Biochemist: An aspartate on a target loop sits against two arginines of the starting nanobody. The target is a nuclease-related domain-containing protein from Mammaliicoccus sciuri.

Its sequence is: MNKIEYISYLKAIEGRTNLNIDQRKELYINQTGLEGEMYFKAILDTIVDVQYLYNLEIGTSNHIQIDFLVVSSSKIYIFEVKHYTGDWYFEEEYIKCTNSLRYPSPHIQVNKIENNIQSIVNTHNIPREIETFIIFTNSHFNLHGKRPLNQAILLPQELSRVPHLIDTNNQEANQEILNIFKQYESIYSTFYQKDINILEDQVASGLRCPNCRKLFTIVFKKTNITIDVVTVEKI

The nanobody starts as: DVQLQASGGGSVQAGGSLRLSCVASQNLDSLRSMGWYRQVPGSQRERVALIQGETIDYAGSVEGRFTISRDNAKNSIYLQMNNLKPEDSAVYYCRAQKQLFYWGQGTQVTVSS

The two are predicted to dock like this:
Amino acid sequence: MNKIEYISYLKAIEGRTNLNIDQRKELYINQTGLEGEMYFKAILDTIVDVQYLYNLEIGTSNHIQIDFLVVSSSKIYIFEVKHYTGDWYFEEEYIKCTNSLRYPSPHIQVNKIENNIQSIVNTHNIPREIETFIIFTNSHFNLHGKRPLNQAILLPQELSRVPHLIDTNNQEANQEILNIFKQYESIYSTFYQKDINILEDQVASGLRCPNCRKLFTIVFKKTNITIDVVTVEKI
Amino acid sequence: DVQLQASGGGSVQAGGSLRLSCVASQNLDSLRSMGWYRQVPGSQRERVALIQGETIDYAGSVEGRFTISRDNAKNSIYLQMNNLKPEDSAVYYCRAQKQLFYWGQGTQVTVSS
Repeated sequence: MNKIEYISYLKAIEGRTNLNIDQRKELYINQTGLEGEMYFKAILDTIVDVQYLYNLEIGTSNHIQIDFLVVSSSKIYIFEVKHYTGDWYFEEEYIKCTNSLRYPSPHIQVNKIENNIQSIVNTHNIPREIETFIIFTNSHFNLHGKRPLNQAILLPQELSRVPHLIDTNNQEANQEILNIFKQYESIYSTFYQKDINILEDQVASGLRCPNCRKLFTIVFKKTNITIDVVTVEKI
Repeated sequence: DVQLQASGGGSVQAGGSLRLSCVASQNLDSLRSMGWYRQVPGSQRERVALIQGETIDYAGSVEGRFTISRDNAKNSIYLQMNNLKPEDSAVYYCRAQKQLFYWGQGTQVTVSS
């Protein structure tokens, strides 16, 4: 299942099933992650002729997933998107929320990504430096304390800088670079095969309102509109 | 992969008009953008006109003379080129964008003085 199919699956099951607490957390994390990614994608898409890959999965000896890989005439930019809300602190190995949540610091994830991309750049003698950003897209996100010294970070109010970083010169050379990264794309996704184990008979059927997304009372036949894990029954 | 087929090039005298057409192998709504680029030998391709969502962008040198349009039913875009000048002579390429750029074969436009 690729990312677009997985996102379509998540949207298709929204409000259709009774999820346990772990399944609700998984759905919420994926929905909020998607919201952040689509917000940043809209910013990139204001740049005419911008050249980038979205949701690139590289499946060699180490499987990595990259939110945005953007090529300009001088640099390859890697953007890791976080859509956290509330008050957060960087510590050396963690990012912590004031409500007791903590996660491994995003820079550990982005260092792994950067190392894999640098290896490809070296193998193909790509004449571009790599710059990696951790970006936060939720307007209700507040970062407190010191930022990590060796990590570029953009806060929600700083995202307007991104179009100024990215030039669209040398489009043919940039296309060749993107083609190289595309050759490394995994045909077998491991990041979006995460299984929300939902039994077919536990899924409510029906059309959604296009405005509010609430289910209509109409029931439809099972289809292949989304991935095979969602069934729509005939009325 | 997007397949593109461009047509409508040719020779015309200065002040004349030509209409270029490009047919895509996919629904235009599935594409981030479509447009026209041109190239003179020894130079890079330059943007002439681009449709991206609801936005249309023209190169300054062609604004007011060229009009890009789309027909979703035919999966096609068009470039109406009026008041052609010798400096408009180039190979014209149709381009579509999803994640990558996809190019049609060029069509020669020649404007004689």

Structural biologist: Every structure and binding effect here comes from computation, not laboratory measurement. Numbering runs sequentially along each chain, with no antibody scheme. That aspartate is the target's Asp49, which forms salt bridges with the binder's Arg47 and Arg95. Each round edits the best binder so far, the parent.

Biochemist: Would I regret ordering arginine 32 to serine with glutamine 99 to glycine?

Structural biologist: No, predicted binding improves. In CDR1, Ser32 still rests against target Asp45, but gives up arginine's salt bridge and hydrogen bonds. In CDR3, Gly99 trades contacts with target Leu53, Tyr54 and Lys182 for a backbone-to-backbone hydrogen bond with target Tyr52. Binder Leu100 also gains target Leu53, while binder Tyr37 loses its bond to target Asp49. Glycine may let the loop settle closer, but neither edit can be credited alone. Both carry forward.

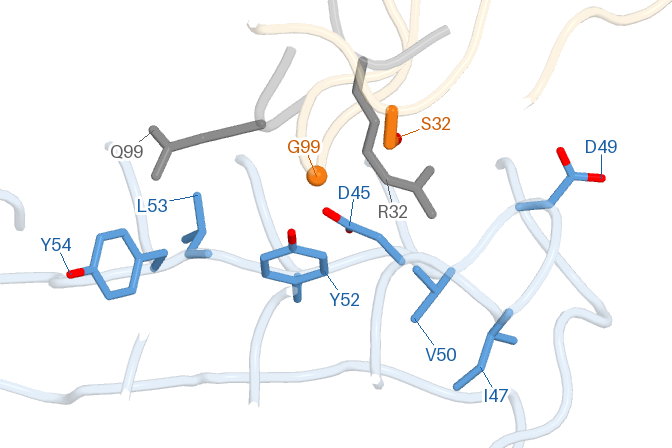
Arginine 32 to serine and glutamine 99 to glycine, with old side chains gray, new ones orange, and target residues including Asp45 and Tyr52 blue. Throughout, dashed lines are the polar contacts of just the one model drawn; the text goes by what most predictions agree on, which may be fewer bonds.

Biochemist: What's the binding verdict on arginine 95 to tyrosine with leucine 100 to tyrosine?

Structural biologist: Unfavorable: much weaker predicted binding. In the parent, Arg95 pairs with target Asp49, and Leu100 lies against target Leu53, Gln175 and Leu178. The variant cannot be placed reliably. Losing the charge pair is a plausible cause, though this round cannot separate the edits.

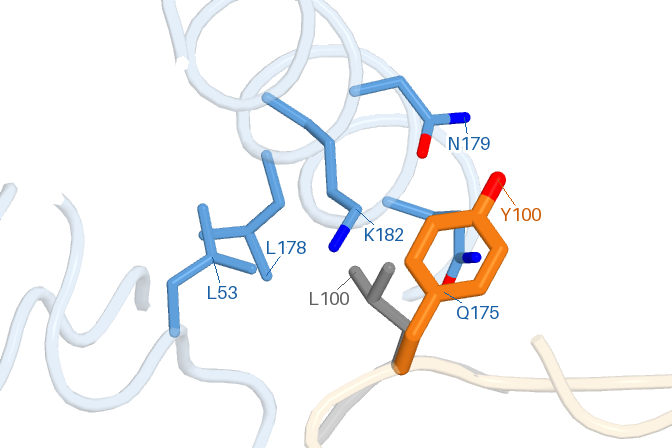
Leucine 100 to tyrosine, overlaid on the parent's pose near target Leu53, Gln175 and Leu178.

Biochemist: Say whether phenylalanine 101 to tryptophan hurts or helps.

Structural biologist: It hurts badly in the prediction. Binder Phe101 fits against target Asp49, Gln51 and Gln171, and its backbone hydrogen-bonds to target Gln175. With tryptophan no dependable complex emerges, perhaps because the double ring is too large for that space.

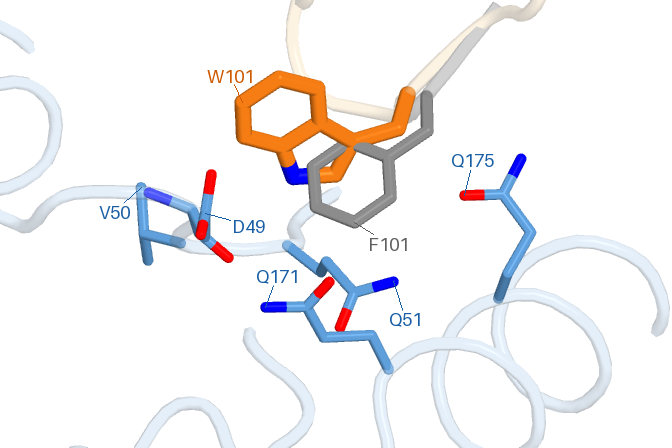
Phenylalanine 101 to tryptophan, overlaid on the parent's pose beside target Asp49, Gln51 and Gln171.

Biochemist: Is arginine 95 to threonine expected to increase affinity?

Structural biologist: No, a large decrease is expected. Threonine is short and neutral, so it cannot replace the salt bridge to target Asp49, and the docking becomes uncertain. As a lone edit, it points more directly to that charge pair's importance.

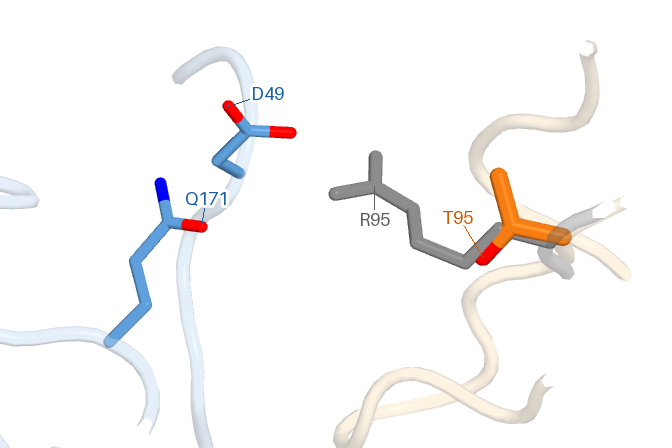
Arginine 95 to threonine, overlaid on the parent's pose near target Asp49 and Gln171.

Biochemist: Does serine 32 to phenylalanine tend to improve or spoil binding?

Structural biologist: It tends to spoil it, severely, in the model. The small serine sits against target Asp45, whereas phenylalanine leaves no convincing arrangement. A rigid, greasy ring probably makes a poor neighbor for that carboxylate.

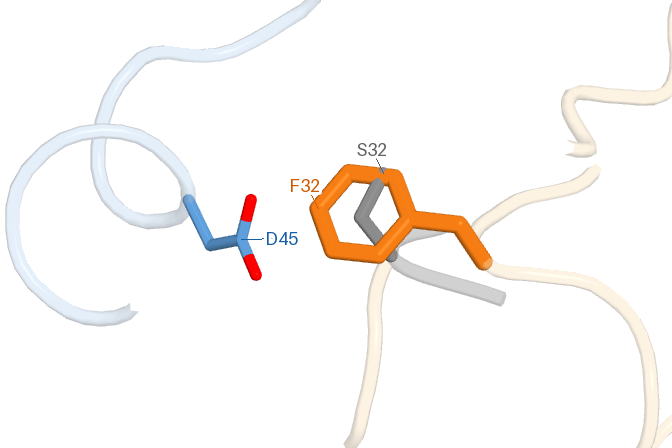
Serine 32 to phenylalanine beside target Asp45.

Biochemist: Would I regret ordering leucine 100 to tyrosine alone?

Structural biologist: No, it improves predicted binding and joins the parent. Tyr100 keeps leucine's contacts with target Leu53, Gln175 and Leu178, and reaches along the target helix to Asn179 and Lys182. It hydrogen-bonds to Asn179 and, through its backbone, to target Tyr52. A ring with a polar tip seems suited to this partly oily, partly polar surface. That also suggests the earlier double tyrosine variant suffers from losing binder Arg95.

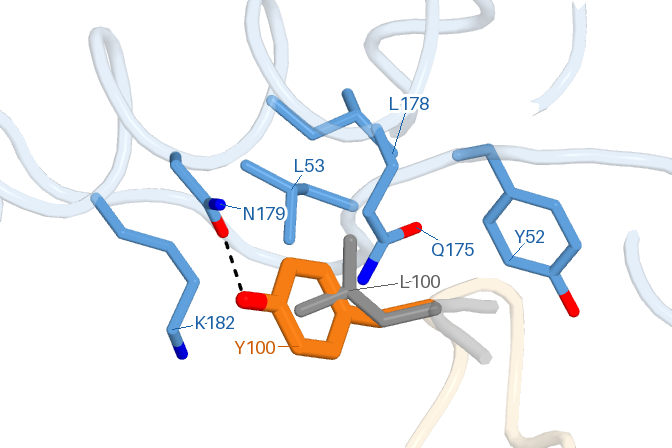
Leucine 100 to tyrosine among target Leu53, Leu178, Asn179 and Lys182.

Biochemist: What's the verdict on serine 32 to alanine?

Structural biologist: Favorable: stronger computed binding, so alanine stays. Both side chains touch target Asp45, and binder Gln97 loses a contact with target Asp49. The contacts don't explain the gain.

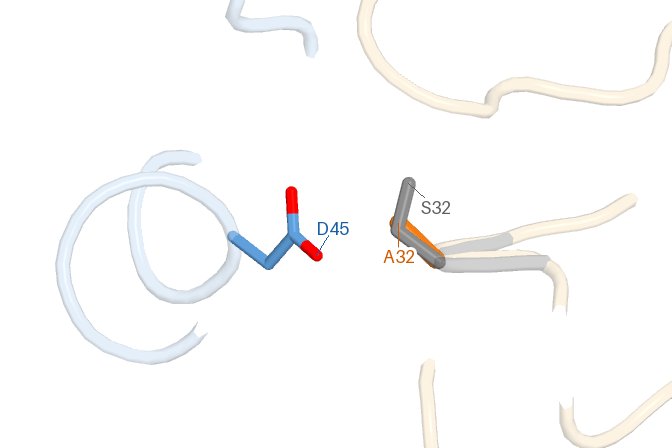
Serine 32 to alanine beside target Asp45.

Biochemist: Does glutamine 52 to histidine with glutamine 97 to asparagine hurt or help?

Structural biologist: It helps, by prediction, and both edits enter the parent. In CDR2, His52 keeps the hydrogen bond to target Asp45's backbone and the contact with target Val48, and adds target Thr46. The shorter Asn97 retains the bond to target Val50's backbone. The ring's extra packing may matter, but either edit could be responsible.

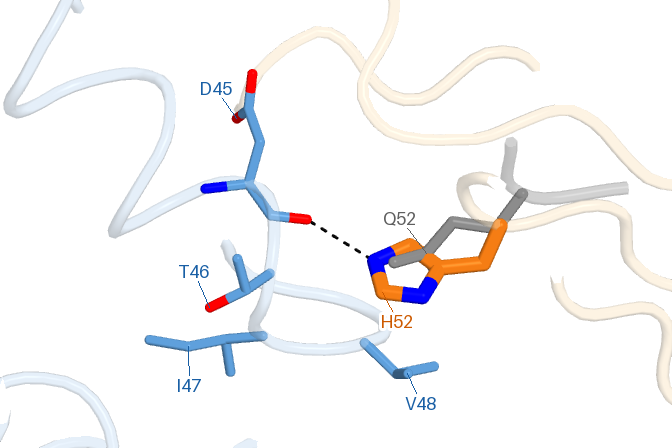
Glutamine 52 to histidine near target Asp45, Thr46 and Val48.

Biochemist: Is leucine 50 to tryptophan with glycine 99 to phenylalanine expected to raise affinity?

Structural biologist: No, a steep drop is expected. Binder Leu50 only grazes target Val48, while Gly99 pairs its backbone with target Tyr52. With two bulky rings, the model finds no trustworthy placement. Crowding that backbone pairing is one possibility, but tryptophan may share the blame.

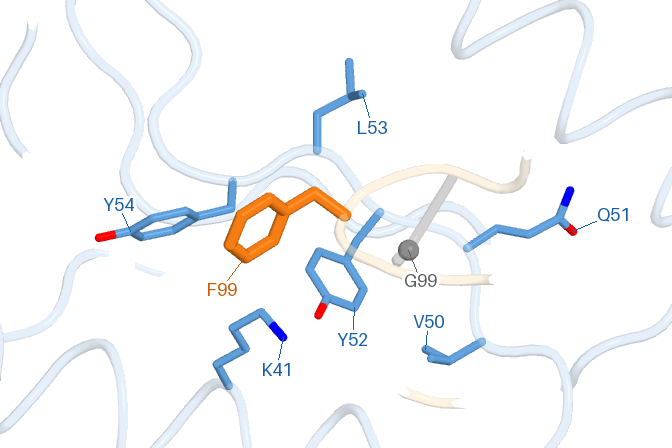
Glycine 99 to phenylalanine, overlaid on the parent's pose near target Gln51, Tyr52 and Leu53.

Biochemist: Does asparagine 97 to aspartate with phenylalanine 101 to leucine improve or spoil binding?

Structural biologist: It spoils predicted binding considerably, leaving no clear pose. Binder Asn97 bonds to target Val50's backbone, and aspartate would remove its hydrogen-bond donor while bringing negative charge near target Asp49. Leucine lacks Phe101's flat packing face. Either could do the damage.

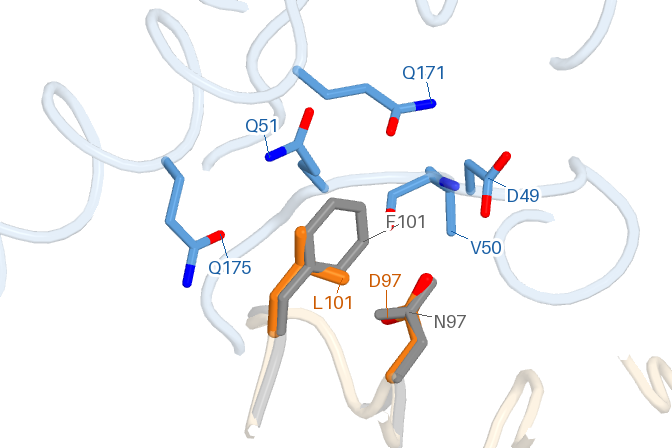
Asparagine 97 to aspartate and phenylalanine 101 to leucine, overlaid on the parent's pose near target Asp49, Val50 and Gln51.

Biochemist: Is alanine 32 to tyrosine something I'd regret ordering?

Structural biologist: Probably; modelled binding gets much worse. Alanine's contact with target Asp45 gives way to an unresolved complex. Since phenylalanine fares similarly, adding a hydroxyl apparently doesn't rescue a ring here.

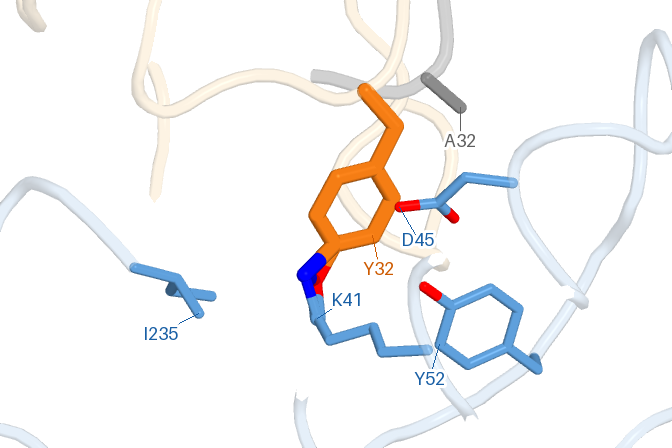
Alanine 32 to tyrosine near target Lys41, Asp45 and Tyr52.

Biochemist: What's the binding verdict on tyrosine 100 to arginine?

Structural biologist: Unfavorable: far weaker in the prediction, with no reliable docking. Tyrosine covers target Leu53 and Leu178 and bonds to target Asn179. Arginine probably covers those leucines poorly, and would bring positive charge toward target Lys182.

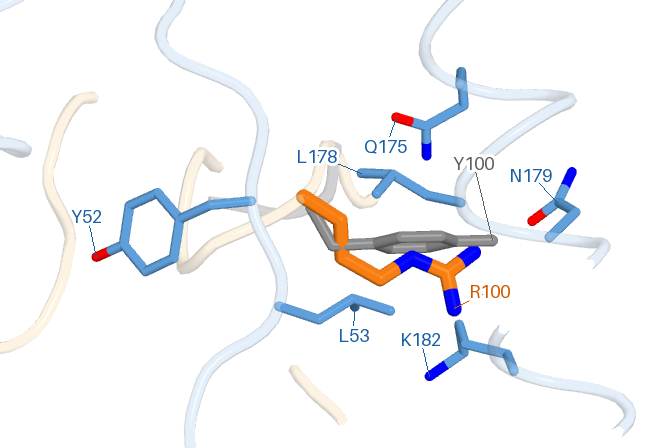
Tyrosine 100 to arginine, overlaid on the parent's pose near target Leu178, Asn179 and Lys182.

Biochemist: Say whether phenylalanine 101 to isoleucine with tyrosine 102 to proline hurts or helps.

Structural biologist: It hurts predicted binding greatly, and the binder's position becomes doubtful. Isoleucine removes the ring lying against target Asp49, Gln51, Gln171 and Gln175. Binder Tyr102 merely brushes target Lys182, but proline could distort the neighboring backbone. The two effects aren't separable.

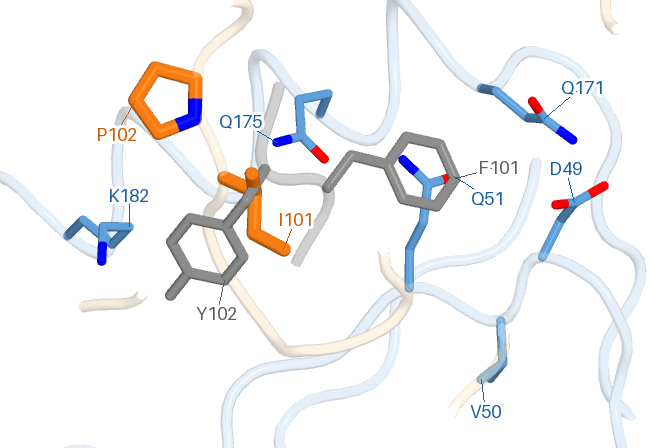
Phenylalanine 101 to isoleucine and tyrosine 102 to proline, overlaid on the parent's pose near target Gln51, Gln171 and Lys182.

Biochemist: Is alanine 32 to glycine with leucine 50 to tyrosine expected to increase affinity?

Structural biologist: No, a large decrease is expected. Tyr50 meets target Val48 more fully than leucine does, but Gly32 no longer holds against target Asp45, and binder His52 loses target Thr46. Those losses may outweigh the new packing, though neither edit is tested alone.

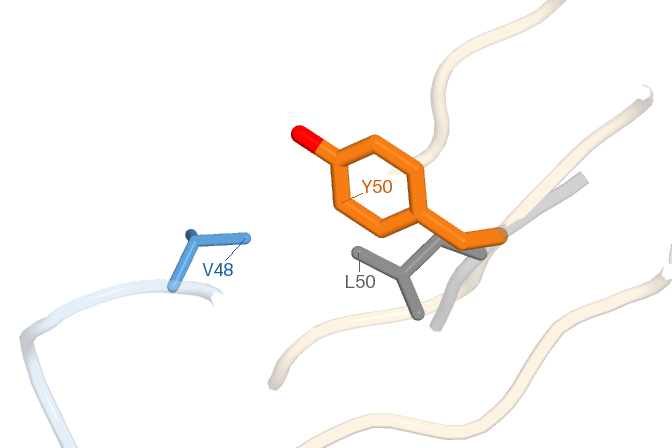
Leucine 50 to tyrosine beside target Val48.

Biochemist: Does alanine 32 to histidine tend to improve or spoil binding?

Structural biologist: It spoils computed binding sharply. Histidine keeps the contact with target Asp45, adds target Val48, and hydrogen-bonds to the target backbone at Asp45 and Ile47. These contacts don't account for the drop, although it matches the other rings tried here.

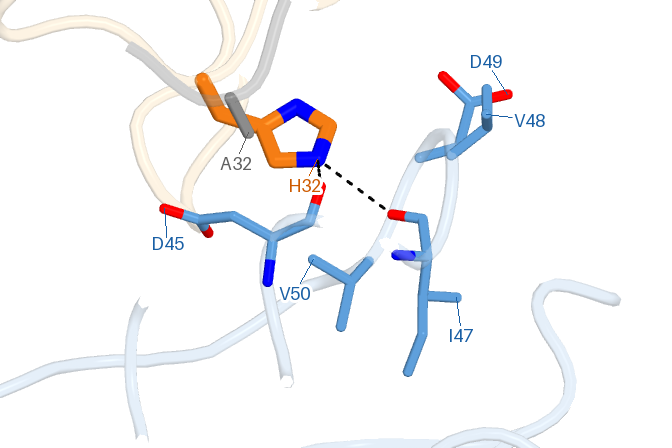
Alanine 32 to histidine near target Asp45, Ile47 and Val48.

Biochemist: Would I regret ordering tyrosine 102 to phenylalanine?

Structural biologist: Not really; predicted binding is about unchanged. Removing the hydroxyl loses a faint touch on target Lys182, which seems to contribute little. The parent keeps tyrosine.

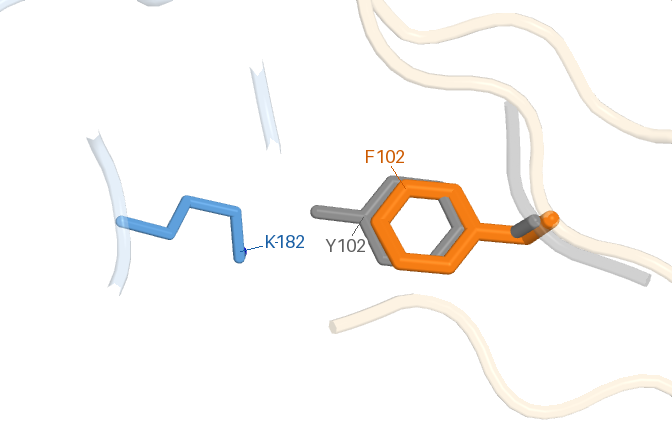
Tyrosine 102 to phenylalanine near target Lys182.

Biochemist: Which design comes out best overall?

Structural biologist: The one carrying Ala32, His52, Asn97, Gly99 and Tyr100. It is predicted to bind far better than the start, with a confidently modelled interface.

Its sequence is: DVQLQASGGGSVQAGGSLRLSCVASQNLDSLASMGWYRQVPGSQRERVALIHGETIDYAGSVEGRFTISRDNAKNSIYLQMNNLKPEDSAVYYCRANKGYFYWGQGTQVTVSS

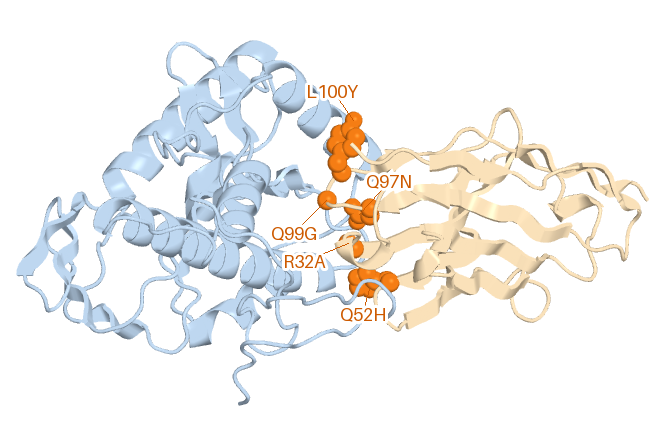
The whole final complex, with the target pale blue, the binder pale orange, and side chains that differ from the start as orange spheres.

Biochemist: So what does this target want from a binder?

Structural biologist: The predictions favor positive charge at target Asp49, supplied by binder Arg47 and Arg95, alongside two particular CDR3 rings. Tyr100 spans target Leu53 and the helix around Asn179, while Phe101 fits against target Gln51 and Gln171. They also favor alanine at binder position 32, against target Asp45. Binder His52, Asn97 and Gly99 hydrogen-bond to the target backbone, though their support comes only from paired edits.

On the binder, the predictions argue against rings at 32, losing arginine at 95, arginine at 100 and tryptophan at 101. Paired edits also cast doubt on bulk at 50 or 99, glycine at 32, aspartate at 97, aliphatic side chains at 101 and proline at 102.